The binder covers a surface of RelE, an addiction module toxin from Enterobacterales, where a largely nonpolar helical face adjoins a strand and a loop near the N terminus. It is an 88-residue minibinder that meets this surface with its second and third helices. All structures are predicted, and all outcomes are computed from their interfaces, not measured.

Target sequence: MGKSKRARLPFRSDYTKTFVKAWERYNKAGRRDMHETAAIMSMVLSGNPLPAHYNDHALTGNMQGFRELHIGGDYLLVYRLDDEKHLVVFTDLGTHAELFE

Starting binder: NLKEMEEKLKNLLNELKEVEKTLDVEKIIKLRKIKVKLIVEYGQLKPSLSKKEKKENKKTLDRIIPTIYQIFMQSDKVIALLEEKQAQ

Predicted structure:
């Protein structure tokens, strides 16, 4: 079997319960641009480099294995990337205060 | 054009619902690529609208975000069903 067909495809996605609740909360509240949030999630799934201004980077310490990016201001998307499974798990969405304090 | 984008997203959702019936691998692969492309294109389209255009198209914008949410959910459902079928 040659190289995996998954190497040419967008990543598979999964979502934690925390992420789903945060998405629904922000969508109802209307304070954040859920349209941009969805677009960035699709960019993450594409596997292509993200625009530099989103500041996508690996987390360290207690959050080793996770990545975060800045959608705008203090609004963050947190995810885990599993290359072997070709999978992105969206784990959290919110402000620094909501996620880490 | 925002209305054209809404129609493309609705069509994608419908195709994802239809492919659930057949689990056609080549079609699923194609639809996953279209999903990423269309949603990224939408992310570029919305910020290009003026404040006036956003107000005039508020109902369309309000319909688009639940449609995108359903596209993500339906796409994951189809992929999970395909993986179950192939494991048998």
């Amino acid at each position: 079997m040659g190289k995996s067909k998954r190497a040419r495809l967008p990543f598979r996605s999964d979502y934690t319960k925390t992420f789903v609740k945060a998405w629904e909360r922000y969508n109802k509240a209307g304070r954040r641009d859920m349209h941009e949030t969805a677009a960035i999630m699709s960019m993450v799934l594409s596997g292509n480099p993200l625009p530099a201004h989103y500041n996508d980077h690996a987390l360290t310490g207690n959050m080793q294995g996770f990545r975060e990016l800045h959608i705008g201001g203090d609004y963050l998307l947190v995810y885990r990337l599993d290359d072997e499974k070709h999978l992105v798990v969206f784990t959290d969405l919110g402000t620094h205060a909501e996620l880490f304090e | 054009n925002l209305k054209e984008m809404e129609e493309k997203l609705k069509n994608l959702l419908n195709e994802l619902k239809e492919v659930e019936k057949t689990l056609d691998v080549e079609k699923i692969i194609k639809l996953r690529k279209i999903k990423v492309k269309l949603i990224v294109e939408y992310g570029q389209l919305k910020p290009s609208l003026s404040k006036k255009e956003k107000k005039e198209n508020k109902k369309t914008l309000d319909r688009i975000i639940p449609t995108i949410y359903q596209i993500f959910m339906q796409s994951d459902k189809v992929i999970a069903l395909l993986e179950e079928k192939q494991a048998q």

The first candidate makes the change Tyr42→Asp in binder helix 2, where the tyrosine lies against target His35 and hydrogen-bonds to it. It ranks far higher and becomes the working design. Aspartate keeps both interactions, while binder Ile64 gains contact with target His35 and binder Ile79 with target Arg12. The shorter side chain may let the helices settle more favorably.

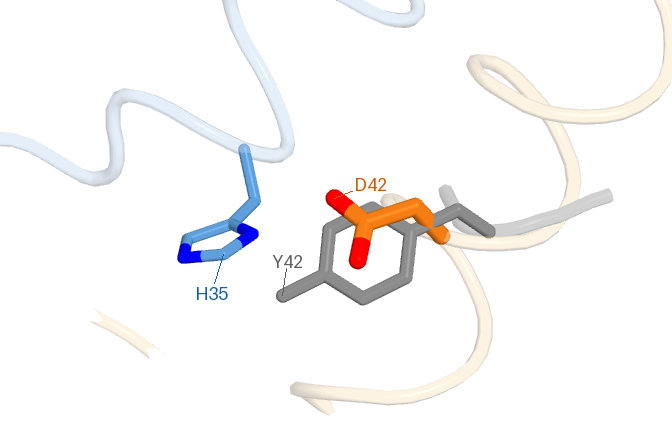
Tyr42→Asp beside target His35, with the old side chain gray, the new one orange and target residues blue. Throughout, dashed lines are the polar contacts of just the one model drawn; the text goes by what most predictions agree on, which may be fewer bonds.

Next come Asp42→Lys, Phe72→Asp and Glu83→Arg together. Asp42 bonds to target His35; in helix 3, Phe72 rests on target Tyr15, Met41 and Leu45, and Glu83 on target Arg12. The candidate ranks far lower, with no reliable placement on the target. Burying a charge or setting arginine against arginine could be responsible, but the effects cannot be separated.

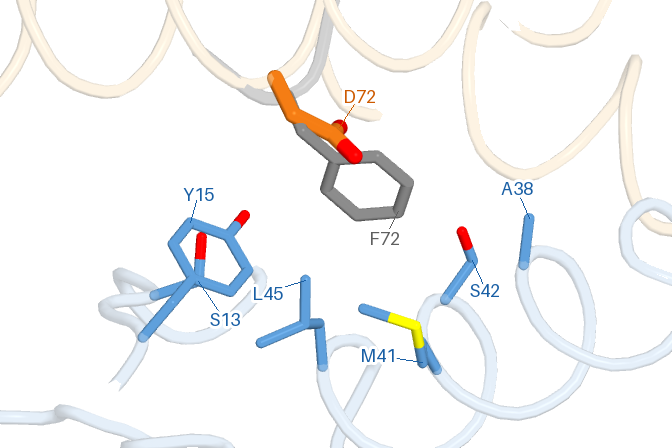
Phe72→Asp, overlaid on the earlier pose, near target Tyr15, Ala38, Met41 and Leu45.

Lys46→Tyr replaces a helix 2 lysine that touches target His35 and forms a salt bridge with target Asp33. The change is predicted to diminish binding. Tyrosine reaches both residues but cannot pair charges, and binder Leu61 loses its backbone hydrogen bond to His35. These losses apparently go uncompensated here.

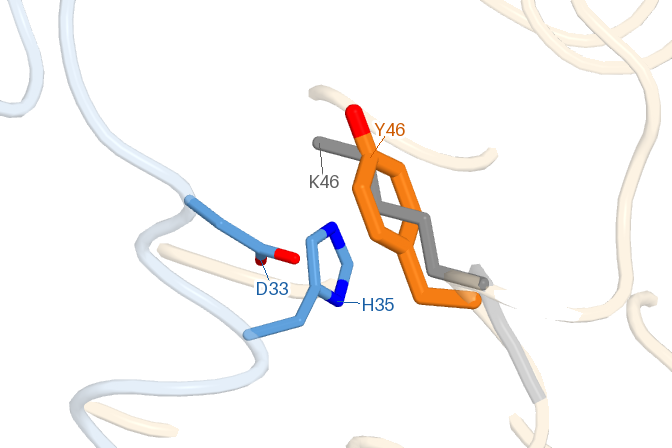
Lys46→Tyr with target Asp33 and His35.

In helix 3, Asp76→Tyr alters a residue hydrogen-bonded to target Ser13 and Tyr15. This candidate is far inferior by the score. Tyrosine bonds to target Asp14 instead and leans on Tyr15, while binder Arg32, Leu61 and Ile79 lose contacts. Accommodating the ring probably disturbs the wider fit.

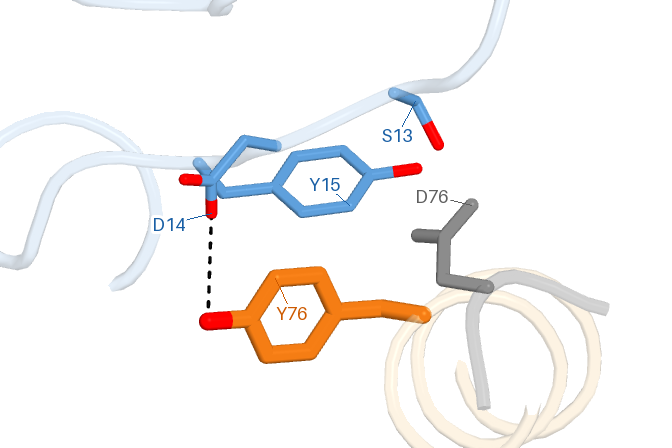
Asp76→Tyr with target Ser13, Asp14 and Tyr15.

Leu82→Ala shortens a helix 3 residue that has no consistent contact with the target. It ranks higher and joins Asp42 in the working design. Alanine makes no lasting contact either, so the contacts do not explain the gain.

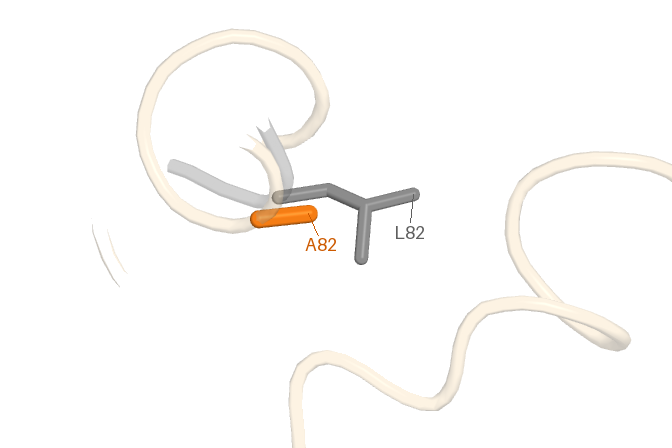
Leu82→Ala, with no target residue near enough to draw.

The next candidate combines Val40→Ile, Leu61→Ala and Asp76→Ala. Val40 in helix 2 touches target Met43, Leu61 in helix 3 meets target His35, and Asp76 bonds to target Ser13 and Tyr15. It ranks far lower, and its docking is uncertain. Trimming contacts at both ends of helix 3 may be the cause, though this candidate isolates none of the changes.

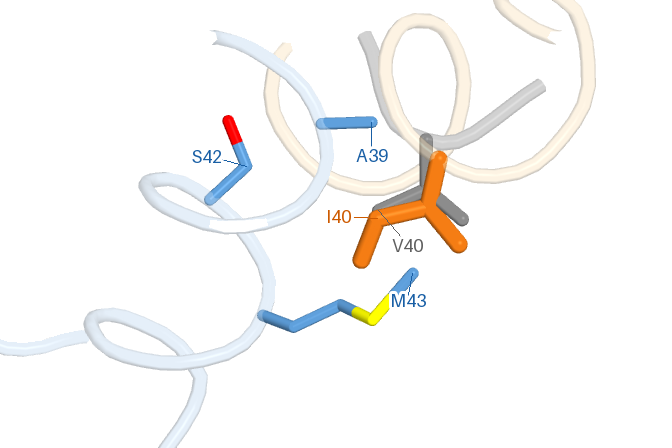
Val40→Ile, overlaid on the earlier pose, with target Ala39, Ser42 and Met43.

Arg32→Lys, Lys46→Glu and Ile64→Ala are also tried as a group. Arg32 in helix 2 bonds to the backbone of target Pro10, Lys46 pairs with target Asp33, and Ile64 in helix 3 touches target His35. The set is predicted to diminish binding sharply and yields no dependable complex. Repulsion between the new glutamate and Asp33 is one possible contributor.

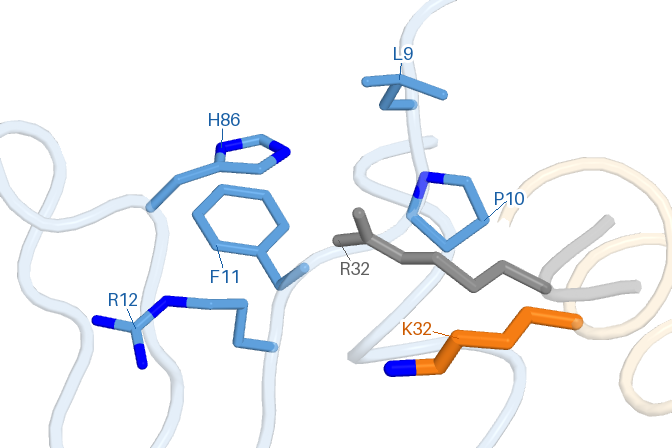
Arg32→Lys, overlaid on the earlier pose, near target Leu9, Pro10, Phe11 and Arg12.

Asp76→Arg reverses the charge of the residue bonded to target Ser13 and Tyr15. It ranks far lower. The binder shifts, arginine finds no stable partner, and binder Val40 leaves target Met43. A long, positive side chain seems hard to fit against this strand.

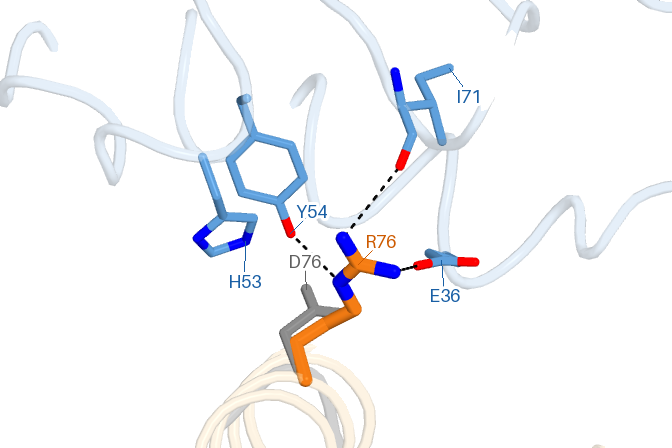
Asp76→Arg, with the old binder overlaid on the new pose, near target Glu36, His53, Tyr54 and Ile71.

Lys46→Tyr returns, now alongside Ala82, again replacing the partner of target Asp33. The result is far inferior by the score. Tyrosine touches target Asp33 and His35 without the salt bridge, and although some contacts form elsewhere, binder Arg32 and Val36 lose interactions with target Pro10. The effect appears to spread along helix 2.

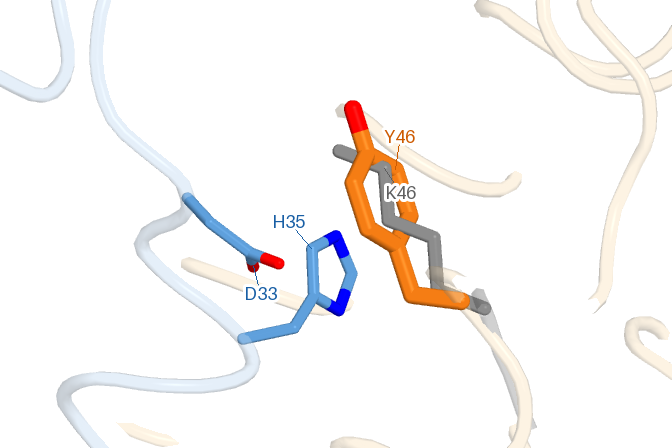
Lys46→Tyr beside target Asp33 and His35.

Another candidate carries Arg32→Met, Ile39→Tyr and Met73→Leu. Arg32 bonds to target Pro10, Ile39 in helix 2 sits on target Ala38 and Ser42, and Met73 in helix 3 touches target Tyr15. It ranks far lower and cannot be placed with confidence. Methionine cannot supply arginine's hydrogen bond, and tyrosine may crowd the target helix, but neither explanation is tested alone.

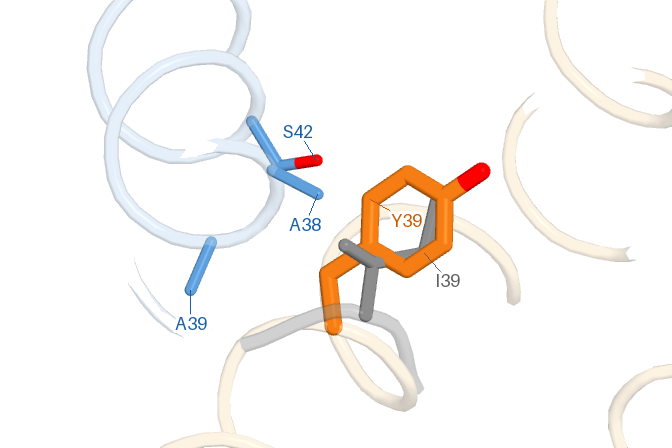
Ile39→Tyr, overlaid on the earlier pose, with target Ala38, Ala39 and Ser42.

Leu61→Ala by itself trims a residue that lies against target His35 and bonds to it through the backbone. It is predicted to diminish binding greatly, and no clear binding mode emerges. Since alanine retains the backbone groups, the leucine side chain probably matters, either for contact or for supporting the binder's fold.

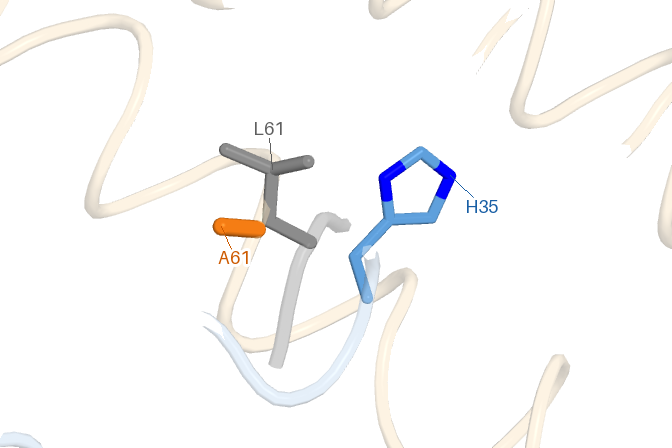
Leu61→Ala with target His35.

Asp76→Ala alone removes the carboxylate that bonds to target Ser13 and Tyr15. The candidate ranks far lower. Alanine only grazes those residues, and binder Arg32 moves its hydrogen bond from the backbone of target Pro10 to that of target Ser46. In this setting, the rearrangement seems not to repay the lost bonds.

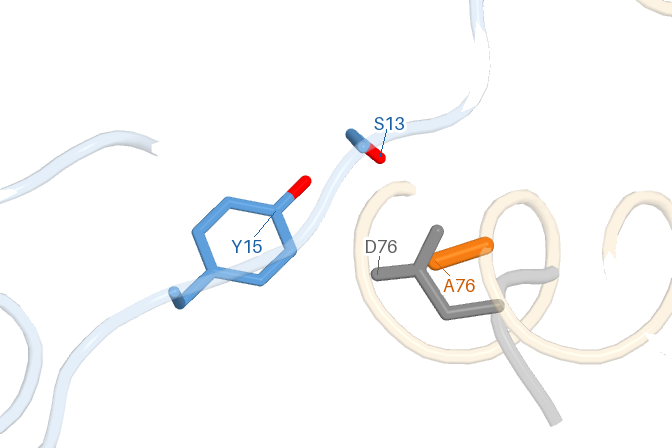
Asp76→Ala with target Ser13 and Tyr15.

Pro47→Lys changes a helix 2 position with no regular target contact. The ranking is essentially unchanged, and the working design keeps proline. Lysine forms a salt bridge with target Glu36, perhaps too exposed to water to add much.

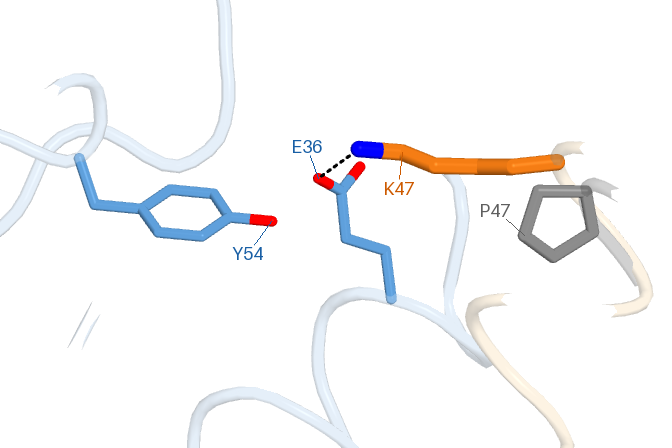
Pro47→Lys near target Glu36 and Tyr54.

Lys35→Gln, Lys46→Tyr and Asp76→Ala arrive together. Binder Lys35 in helix 2 only brushes target Leu45, while Lys46 pairs with target Asp33 and Asp76 bonds to target Ser13 and Tyr15. The combination is predicted to boost binding and becomes the working design. Gln35 and Ala76 make only faint contacts, and Tyr46 rests on target Asp33 and His35. At the target loop, binder Val25 gains Leu9 and binder Ile28 gains Leu9 and Pro10, as binder Ile29, Arg32 and Val36 give up earlier interactions there. Two of these changes rank lower alone, so the gain may reflect a different seating that depends on the combination; Gln35 is never tested separately.

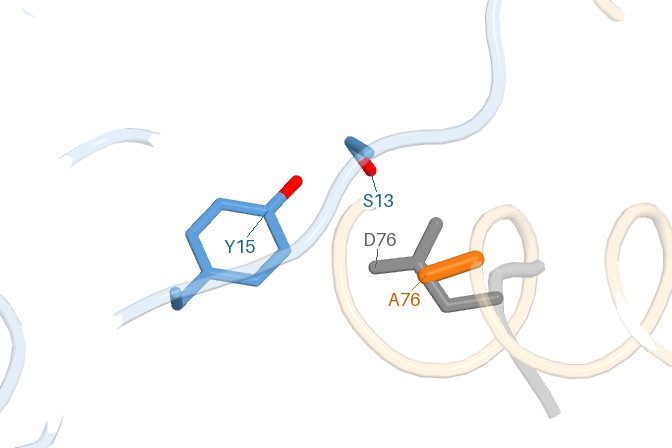
Asp76→Ala beside target Ser13 and Tyr15.

Ile39→Met puts a more flexible side chain where isoleucine meets target Ala38 and Ser42. It ranks about level and is not kept. Methionine covers the same residues, and helix 3 adds contacts without evident benefit, suggesting that either nonpolar chain serves.

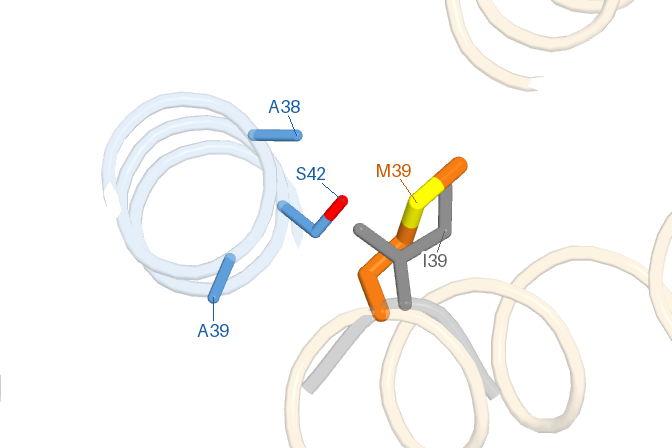
Ile39→Met with target Ala38, Ala39 and Ser42.

Asp42→Asn neutralizes the residue bonded to target His35. Predicted binding is much the same, and aspartate stays. Asparagine preserves the hydrogen bond, so compact size and polarity probably count for more here than charge.

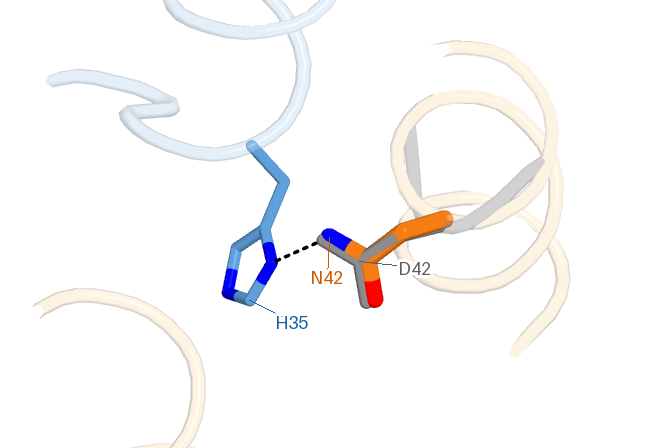
Asp42→Asn with target His35.

Glu83→Trp replaces a residue that touches target Leu9 and forms a salt bridge with target Arg12. The candidate is comparable by the score and is not adopted. Tryptophan lies against target Leu9, Arg12 and His86 and bonds to the backbone of target Pro10, plausibly offsetting the lost charge pair.

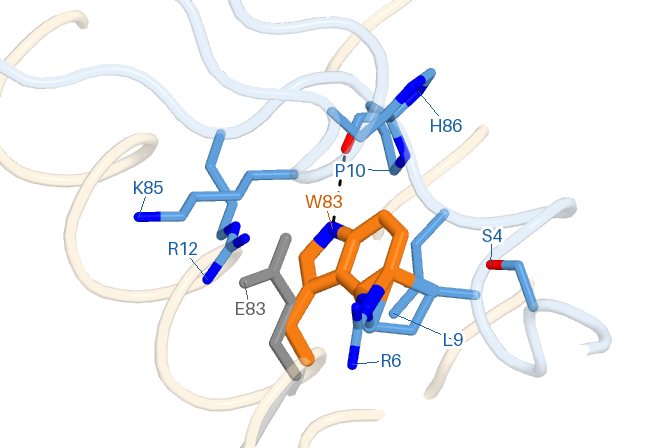
Glu83→Trp near target Leu9, Pro10, Arg12 and His86.

Gln86→Phe alters the end of helix 3, where glutamine contacts target Leu9. The ranking holds steady, and glutamine is retained. The ring merely skims Leu9, so its nonpolar surface likely goes unused.

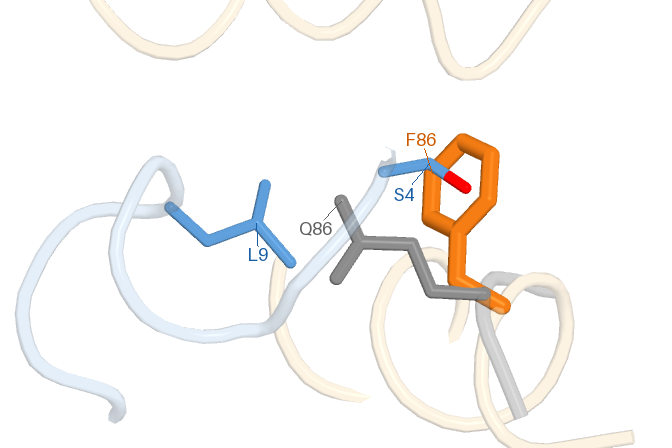
Gln86→Phe near target Ser4 and Leu9.

The best design overall carries Lys35→Gln, Tyr42→Asp, Lys46→Tyr, Asp76→Ala and Leu82→Ala. It ranks far higher than the start, and its interface is predicted with confidence.

Final binder: NLKEMEEKLKNLLNELKEVEKTLDVEKIIKLRKIQVKLIVEDGQLYPSLSKKEKKENKKTLDRIIPTIYQIFMQSAKVIALAEEKQAQ

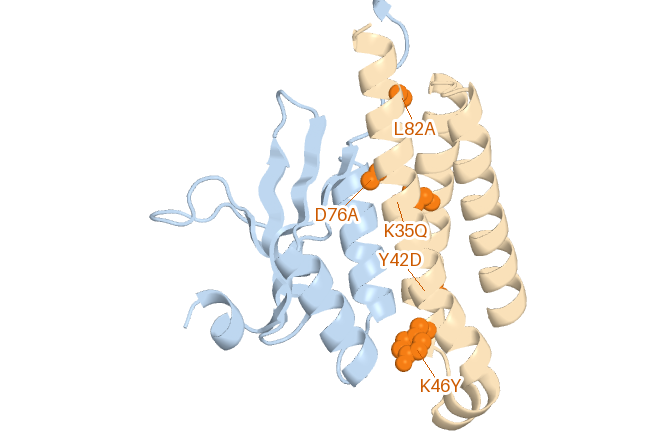
The final complex, with the target pale blue, the binder pale orange and side chains that differ from the start as orange spheres.

For this target, the predictions favor a nonpolar center: binder Val36, Ile39, Val40 and Phe72 cover the target helix from Ala38 to Ser46, binder Ile65 and Tyr69 meet target Trp23, and binder Met73 meets target Tyr15. Around target His35, they favor a short hydrogen-bonding residue at binder position 42, aspartate or asparagine, with binder Leu61 retained. Target Leu9 and Pro10 take nonpolar contacts from binder Val25, Ile28, Ile29 and Ile79, while binder Arg32 bonds to the target backbone. Binder position 39 accepts isoleucine or methionine, position 83 accepts glutamate or tryptophan against target Arg12, and position 82 does better with alanine than leucine.

The predictions disfavor tyrosine at binder position 42, alanine at 61, and tyrosine or arginine at 76. A charge at 72 and a bulky ring at 39 are suspect, though seen only in combinations. Binder positions 46 and 76 are best judged together with 35: lysine and aspartate are favored over each single replacement tried, whereas Tyr46 and Ala76 are favored only as a set with Gln35.